Target, cathepsin B from Hexamita inflata: MKEYNEISYQDMPVNEMQQALVKGPITAVFNVYEDFMFYTGGIYEHVYGQLLDYHRAEVVGYDEEAGVEYWKIKLSFGPDFGEKGFVKIAKGQNECQIESYAISYDV

Starting antibody Fv, numbered sequentially along each chain: VH: QVQLVQSGSEVKKPGASVTVSCKASGYDTKYEIDHWVRQAPGQGLEWIGWIYAKKGKKNYGQKFEDRVSMTRETSISTAYMELRSLRSDDTAVYYCLTFQLLRNNLDDYWGQGTLVTVSS VL: DIQMTQSPSTLSASVGDRVTITCRASQTVGTELAWYQQKPGKAPNILIYKASRLRNGVPARFSGGGSGTEFTLTISGLQPDDFATYYCQQTYPSHDTFGQGTKVEIK

Backbone model:
């Protein structure tokens, strides 16, 4: 029979998220604020506006740009949103709760 | 460059309605949230509400909730605000407002303002 | 709705002065506070958001501080171009509200 191991979507240490990404993309749920809808590029941090929604998306990687660490997030808003359908969200400060509801699966 | 151009001034009688338009140019407005703010002569700023048309979400100030409607026609990048049941204290300059966020730098873009005068 | 109260209503100062405008919220707004400048006959323009972040291009003589219910806008070394009315605005949680404004007059 199929084996399925869901690694919790509760708070996950950043190191565990990074280790999970070695095996493939992971699912995250994050808070979407007004200013997220104004995003056109760069590393996103919430700075303005109300909470609009929660969004399920894929974390596909992480990197650093000019000393700022980020998660690379694939969106389901289409290729015209963000940076060709991707967003860079600040990493390590639980930005928009991105580090609170991560899920990975053993396949 | 982002530019918001509003419809011209209006003179209305009490009890009438007014619609102010706001046409955007100079960037992709597909995901825009439109804010509306007014300023009575010699007075401060008053937030009216916002609309996020793509998701059908809107939020109106409590004072305006029964009298305001906000819409957007995406194909022509134009936002609309209708204020109904006008009173003399609705005399004000009405502004449309939107934002961009690039590399964590927030920029605001305002229309030029539309004077609505309500008098008998 | 959250009331935003500014003080003073009018402030007269000389070029070179350090001036401080205070904004008080009726409830905590965290750091969801912006400052706007409006010159006569013009639309307003954001100066500061997230309580203390300068919008790109705003002169360094402007600074913002505070959190919760008490906030300040400081202009260090007032210039003739700073003759304007200043508004605080809470940007979260549910309805945006502005303070009543502070007019800064240059002597």
């Amino acid at each position: 029979m199929k084996e399925y191991n869901e690694i919790s979507y509760q708070d996950m240490p950043v190191n565990e998220m990074q280790q999970a990404l070695v095996k493939g993309p992971i699912t995250a749920v994050f808070n979407v604020y007004e200013d997220f809808m104004f995003y056109t590029g760069g590393i996103y941090e919430h700075v303005y506006g109300q909470l609009l929604d929660y969004h399920r998306a894929e974390v596909v990687g992480y990197d650093e740009e000019a000393g700022v660490e980020y998660w690379k997030i694939k969106l389901s808003f289409g290729p015209d949103f963000g940076e060709k359908g991707f967003v860079k969200i600040a990493k390590g400060q639980n930005e928009c709760q991105i580090e609170s509801y991560a899920i990975s699966y053993d396949v | 460059q982002v530019q918001l151009v509003q419809s011209g001034s209006e003179v209305k009688k009490p009890g009438a309605s007014v619609t102010v338009s706001c046409k955007a140019s100079g960037y992709d407005t597909k995901y825009e949230i439109d804010h509306w703010v007014r300023q009575a002569p010699g007075q401060g700023l008053e937030w009216i509400g916002w609309i996020y048309a793509k998701k059908g979400k809107k939020n109106y100030g409590q004072k305006f909730e029964d009298r305001v409607s906000m819409t957007r026609e995406t194909s022509i990048s134009t936002a609309y605000m209708e204020l109904r049941s006008l009173r003399s204290d609705d005399t004000a300059v009405y502004y449309c407002l939107t934002f961009q966020l690039l590399r964590n730098n927030l920029d605001d873009y305002w229309g030029q303002g539309t004077l609505v005068t309500v008098s008998s | 709705d959250i009331q935003m109260t500014q003080s003073p209503s009018t402030l007269s100062a000389s070029v070179g002065d350090r001036v401080t405008i205070t904004c008080r919220a009726s409830q905590t707004v965290g750091t969801e506070l912006a400052w706007y400048q409006q010159k006569p006959g013009k639309a307003p323009n954001i100066l500061i958001y997230k309580a203390s972040r300068l919008r790109n291009g705003v002169p360094a003589r402007f600074s913002g501080g505070g959190s919760g219910t008490e906030f300040t806008l400081t202009i260090s070394g007032l210039q003739p171009d700073d003759f304007a009315t200043y508004y605080c605005q809470q940007t979260y949680p549910s309805h945006d509200t502005f303070g009543q404004g502070t007019k800064v007059e240059i002597k």

All structures and binding effects here come from computation, not measurement.

## Candidate 1

Combining VH I33->R, F99->L and L101->F with VL H95->W is predicted to be strongly deleterious. The original VH residues all lie against target F38, and L101 also pairs its backbone with target F38 and T40. Reshaping this hydrophobic cluster may be the problem, but the variant cannot be placed reliably and no single replacement can be blamed.

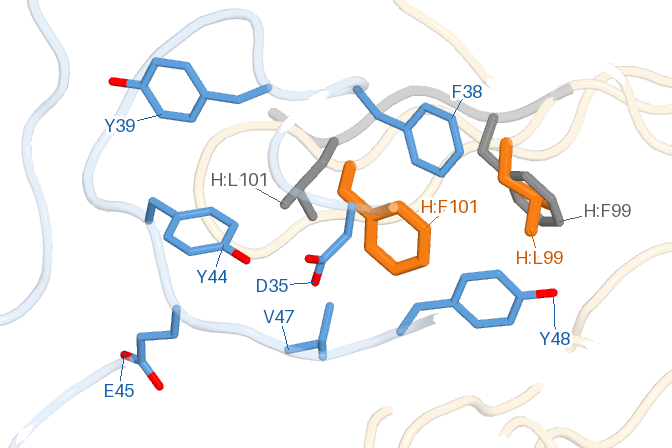
VH L101->F and F99->L overlaid on the earlier pose near target D35, F38 and Y48, with old side chains gray, new ones orange and target residues blue. Dashes in these pictures mark polar contacts in a single prediction; the discussion ignores those that don't recur across predictions.

## Candidate 2

VL Q89->L, in CDR-L3, is predicted to be neutral. Both side chains only graze target Y48, so little changes and the starting design remains the incumbent.

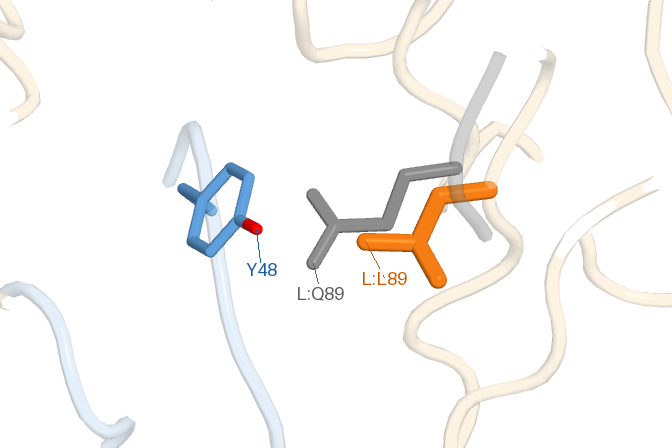
VL Q89->L beside target Y48.

## Candidate 3

VH N104->G, in CDR-H3, is predicted to be beneficial and becomes the incumbent. Asparagine hydrogen-bonds to the backbone of target I43 and E45, whereas glycine just brushes I43. Elsewhere, VH K30 gains packing against target D80. The local contacts do not explain the improvement; perhaps glycine relieves strain in the loop.

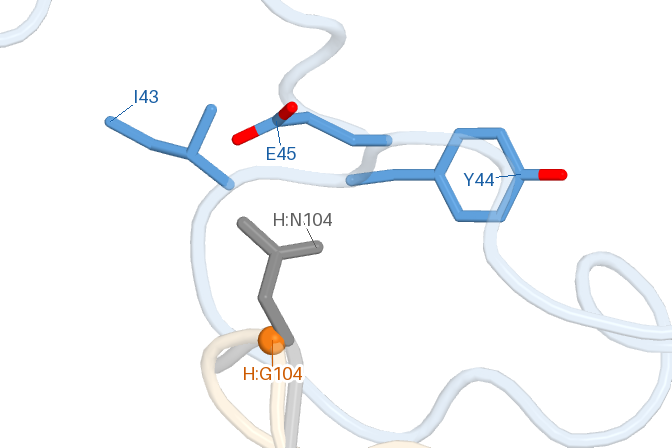
VH N104->G near target I43, Y44 and E45.

## Candidate 4

VH N59->Q, L101->G and L102->N with VL K50->Y are predicted to be very harmful, and no dependable pose emerges. In the incumbent, VH N59 bonds to target Q50, VL K50 meets target V47, and the leucines cover target F38, T40, G41 and Y44. Stripping that nonpolar cover is a plausible cause, though not an isolated one.

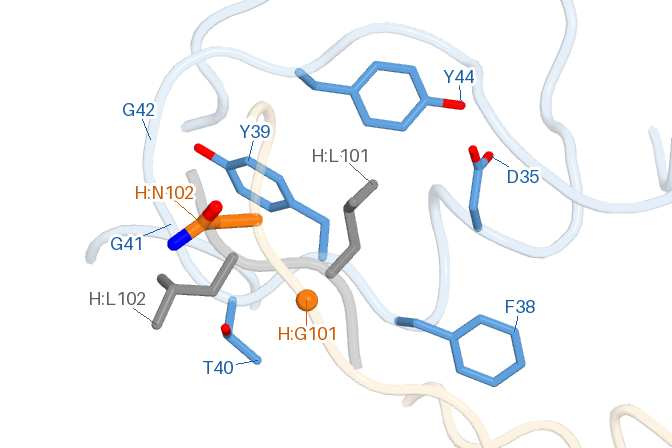
VH L101->G and L102->N overlaid on the earlier pose near target F38, T40, G41 and Y44.

## Candidate 5

The set VH Q100->N, VL S94->N and VL H95->W is predicted to be harmful. VH N100 trades packing for a hydrogen bond to target T40, the VL N94 backbone bonds to target Q50, and VL W95 stays marginal. Packing against target Y48, F77 and D80 is lost elsewhere, which may outweigh the new bonds.

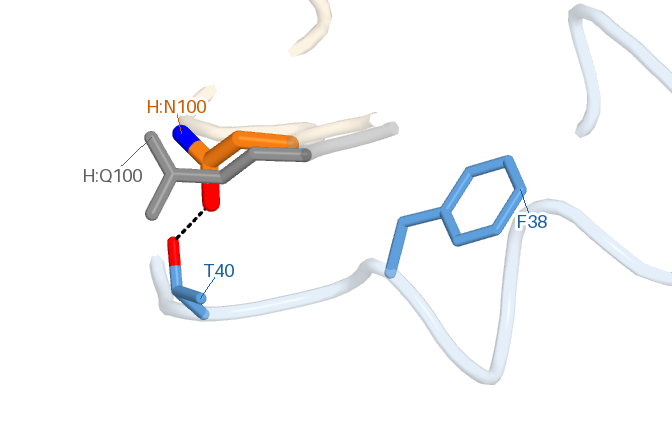
VH Q100->N beside target F38 and T40.

## Candidate 6

On its own, VH L101->N is predicted to be strongly deleterious, leaving the binding mode unresolved. Leucine nestles against target D35, F38 and Y44. With its present neighbours, this CDR-H3 position apparently depends on that packing to hold the loop in place.

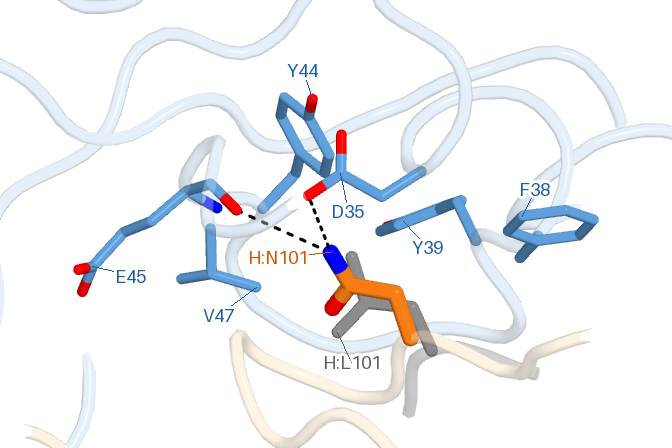
VH L101->N near target D35, F38 and Y44.

## Candidate 7

A large deleterious effect is predicted for VH R103->P. Arginine makes a backbone hydrogen bond with target G41, while proline, which has no amide hydrogen, merely rests there. Neighbouring VH Q100 and L102 lose packing too, suggesting a displaced loop. A new bond from VL K50 to the target H46 backbone does not compensate.

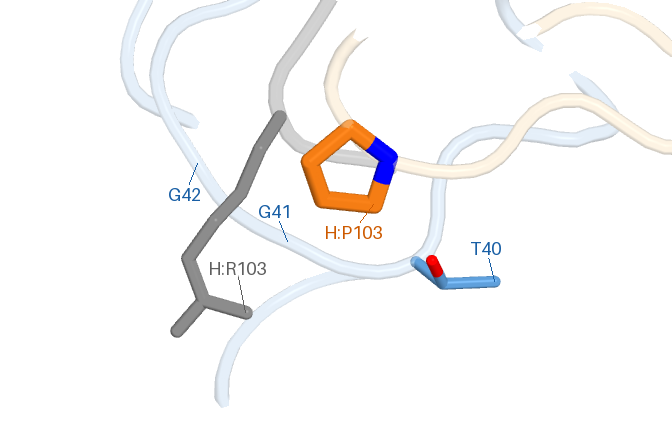
VH R103->P near target T40, G41 and G42.

## Candidate 8

VL K50->F, in CDR-L2, is predicted to be harmless but brings no gain, so it is not kept. The ring lies against target V47 as the lysine does, suggesting that this contact needs nonpolar surface more than charge.

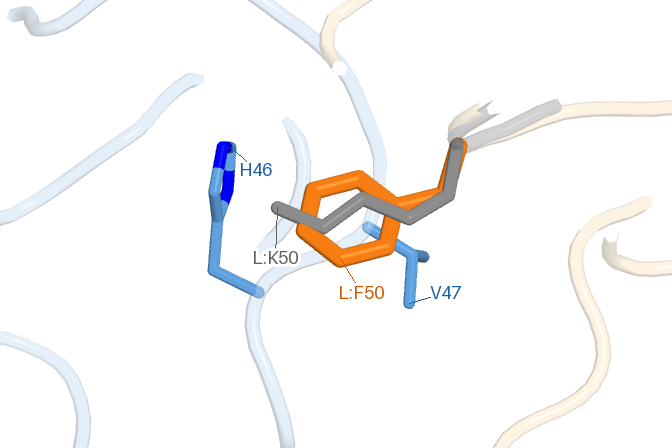
VL K50->F beside target H46 and V47.

## Candidate 9

VH L101->K is predicted to be severely harmful, with no trustworthy pose. Lysine might seem a partner for target D35, but it would put a charge where leucine meets the rings of target F38 and Y44, probably at a high desolvation cost.

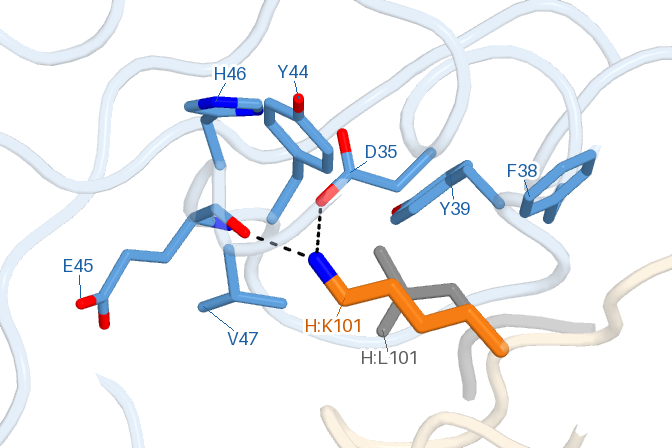
VH L101->K near target D35, F38 and Y44.

## Candidate 10

Together, VH L101->N, L102->Y and R103->N with VL S94->Q are predicted to be beneficial, and all four enter the incumbent. VH N101 keeps leucine's backbone pairing and adds hydrogen bonds to target D35 and the E45 backbone. VH Y102 covers target G41 and G42, VH N103 and G104 bond to the target I43 backbone, and the VL Q94 backbone engages target Q50.

The asparagine that fails alone at VH 101 is thus accommodated here. Its new neighbours probably seat the loop so that its amide finds partners, although the individual contributions are not separated.

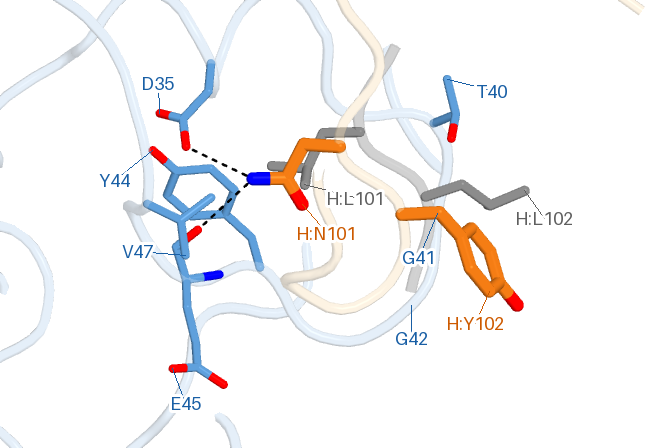
VH L101->N and L102->Y near target D35, G41, G42 and E45.

## Candidate 11

VH N103->W is predicted to be deleterious. Tryptophan keeps the backbone bond with target G41 and spreads onto target I43, E65 and A66. However, the bonds from VH 103 and 104 to the I43 backbone disappear, suggesting that close polar pairing matters more here than added surface.

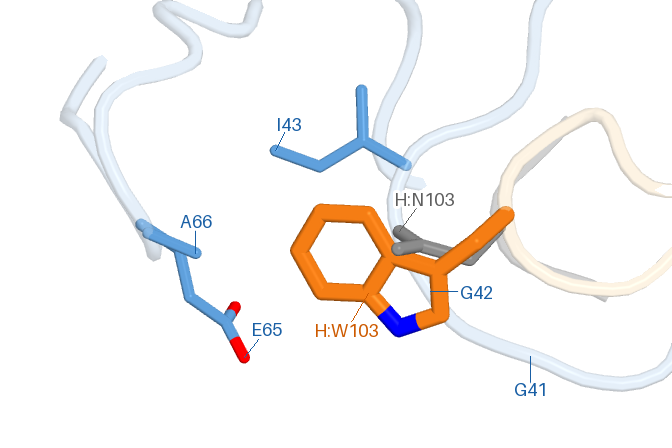
VH N103->W near target G41, I43, E65 and A66.

## Candidate 12

The combination of VH E32->Y, K57->M and Q100->Y is predicted to be harmful. The tyrosines add little: VH Y32 skims target F38, and VH Y100 meets target T40 as glutamine does. In CDR-H2, methionine exchanges lysine's salt bridge with target D53 and bond to the target L52 backbone for simple packing, the likeliest cost.

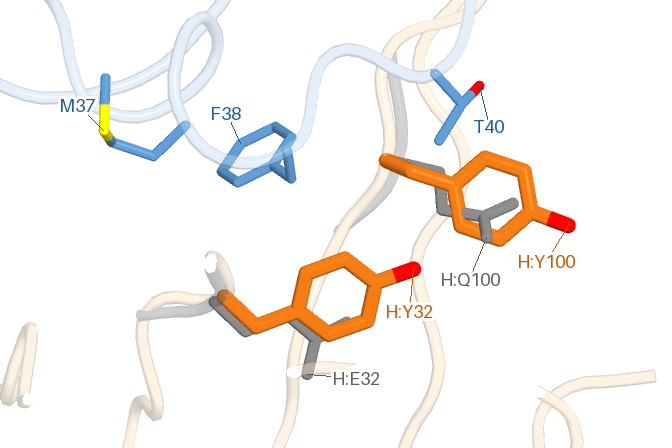
VH Q100->Y and E32->Y near target M37, F38 and T40.

## Candidate 13

VL P93->G is predicted to be helpful and is carried forward. Either residue makes only glancing contact with target Q50, so the contacts offer no explanation. A more flexible CDR-L3 backbone may settle more easily.

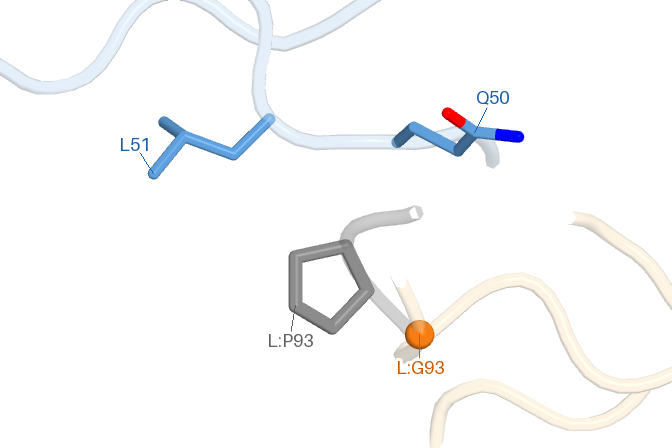
VL P93->G near target Q50 and L51.

## Candidate 14

VH K57->G, N59->D and L106->F with VL E32->D are predicted to be strongly deleterious. VH G57 lets go of target L52 and D53, VH D59 loses the bond to target Q50, and the shorter VL D32 no longer bonds to target H46. VH F106 extends to target D35, but the combined polar losses seem to dominate.

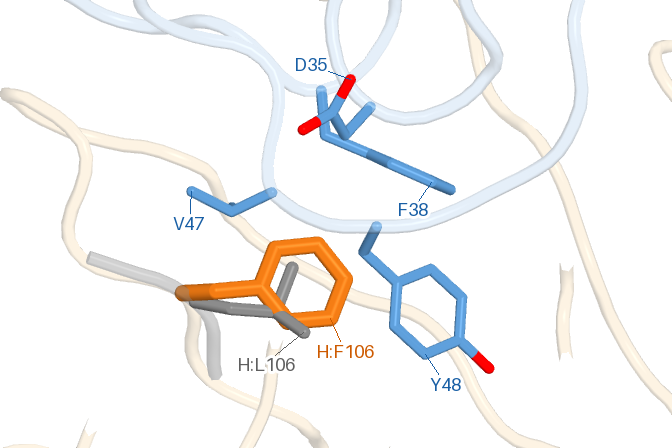
VH L106->F among target D35, F38, V47 and Y48.

## Candidate 15

A beneficial effect is predicted for VH E32->T and Y52->F with VL T91->V, making this the incumbent. VH F52 retains packing against target M37 and L52, and VL V91 against target Y48 and G49, though the bond to the G49 backbone goes. VH T32 hardly reaches the target, while neighbouring VH Y31 gains contact with target F77. Shedding hydroxyls at nonpolar contacts may help, as may removing a charge near an acidic surface; the credit cannot be divided.

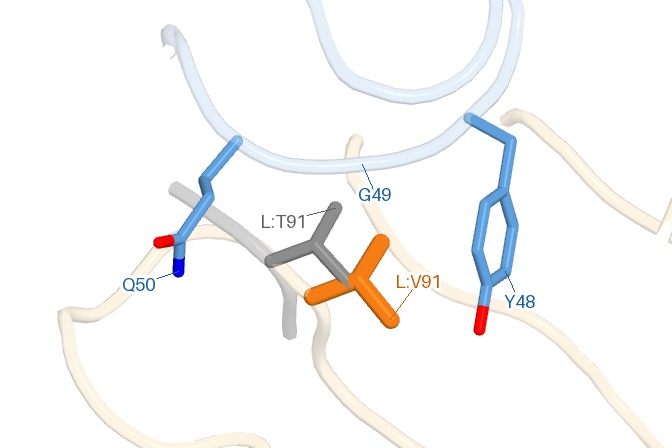
VL T91->V beside target Y48, G49 and Q50.

## Candidate 16

VH F99->Y is predicted to be neutral and is not adopted. The ring still contacts target F38 and Y48, and the hydroxyl adds a bond to Y48 that perhaps only repays its own desolvation.

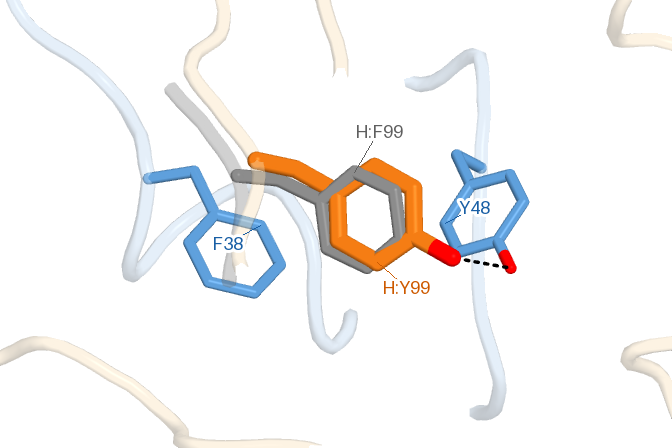
VH F99->Y beside target F38 and Y48.

## Candidate 17

For VH T32->V, in CDR-H1, the prediction is again neutral, and threonine stays. The faint contact with target F38 vanishes, while gains and losses elsewhere appear to balance.

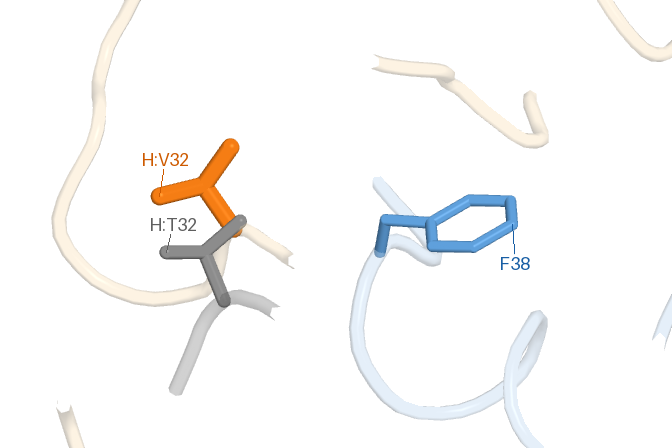
VH T32->V near target F38.

## Candidate 18

VH Q100->L and Y102->R with VL Y49->P are predicted to be deleterious. VH L100 still meets target T40, and VH R102 bonds to its backbone but uncovers target G42. VL P49, in the framework, adds contact with target Y48, while packing on target Q50 and F77 fades elsewhere. Losing the flat ring over the glycines, or distorting the framework, could be responsible.

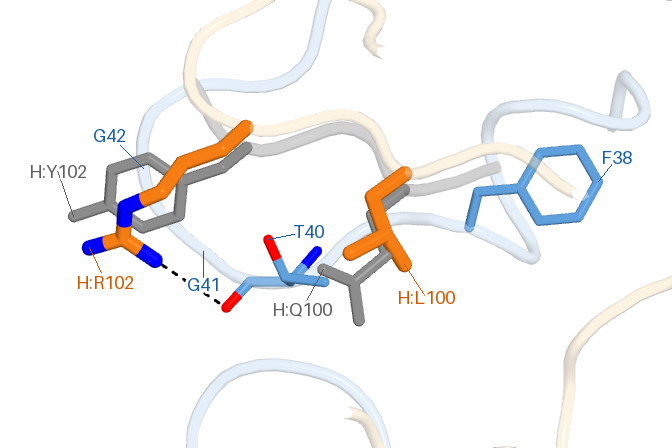
VH Y102->R and Q100->L near target T40, G41 and G42.

## What the predictions favor

The best design is candidate 15, predicted to be far better than the start and with a confidently modelled interface. It carries VH E32->T, Y52->F, L101->N, L102->Y, R103->N and N104->G, plus VL T91->V, P93->G and S94->Q.

Final sequence: VH: QVQLVQSGSEVKKPGASVTVSCKASGYDTKYTIDHWVRQAPGQGLEWIGWIFAKKGKKNYGQKFEDRVSMTRETSISTAYMELRSLRSDDTAVYYCLTFQNYNGNLDDYWGQGTLVTVSS VL: DIQMTQSPSTLSASVGDRVTITCRASQTVGTELAWYQQKPGKAPNILIYKASRLRNGVPARFSGGGSGTEFTLTISGLQPDDFATYYCQQVYGQHDTFGQGTKVEIK

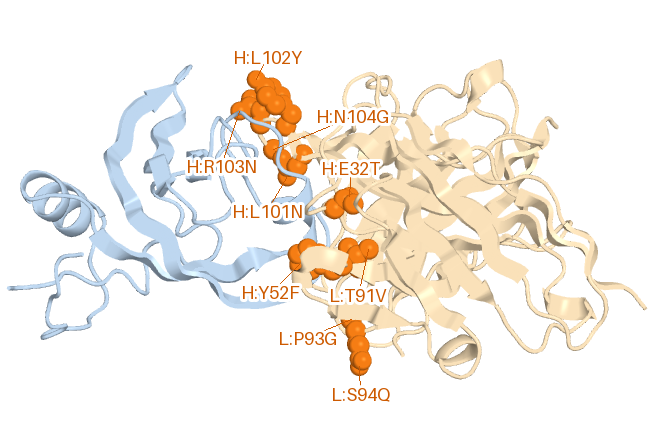
The final complex, with the target pale blue, the binder pale orange and side chains that differ from the start as orange spheres.

The predictions favor a CDR-H3 that follows the target backbone from F38 to E45, with asparagines at VH 101 and 103, tyrosine at VH 102 over the target glycines, and glycine at VH 104. The first three are best treated as a unit, since a lone change at VH 101 is disfavored for both asparagine and lysine.

Around this loop, nonpolar side chains at VH 33, 50, 52, 99 and 106 and VL 91 cover target M37, F38, V47, Y48 and L52, while VH Y31 meets target F77 and F81. The favored polar partners are VH H35 for target E34, VH K57 for the L52 backbone, VH N59 and a flexible CDR-L3 for Q50, VL E32 for H46, and VL R53 for E45.

The predictions argue against proline or tryptophan at VH 103, and against combinations that strip the polar contacts of CDR-H2. Extra surface or an extra hydrogen bond is no assurance of a predicted gain, especially when it disturbs the backbone pairing along CDR-H3.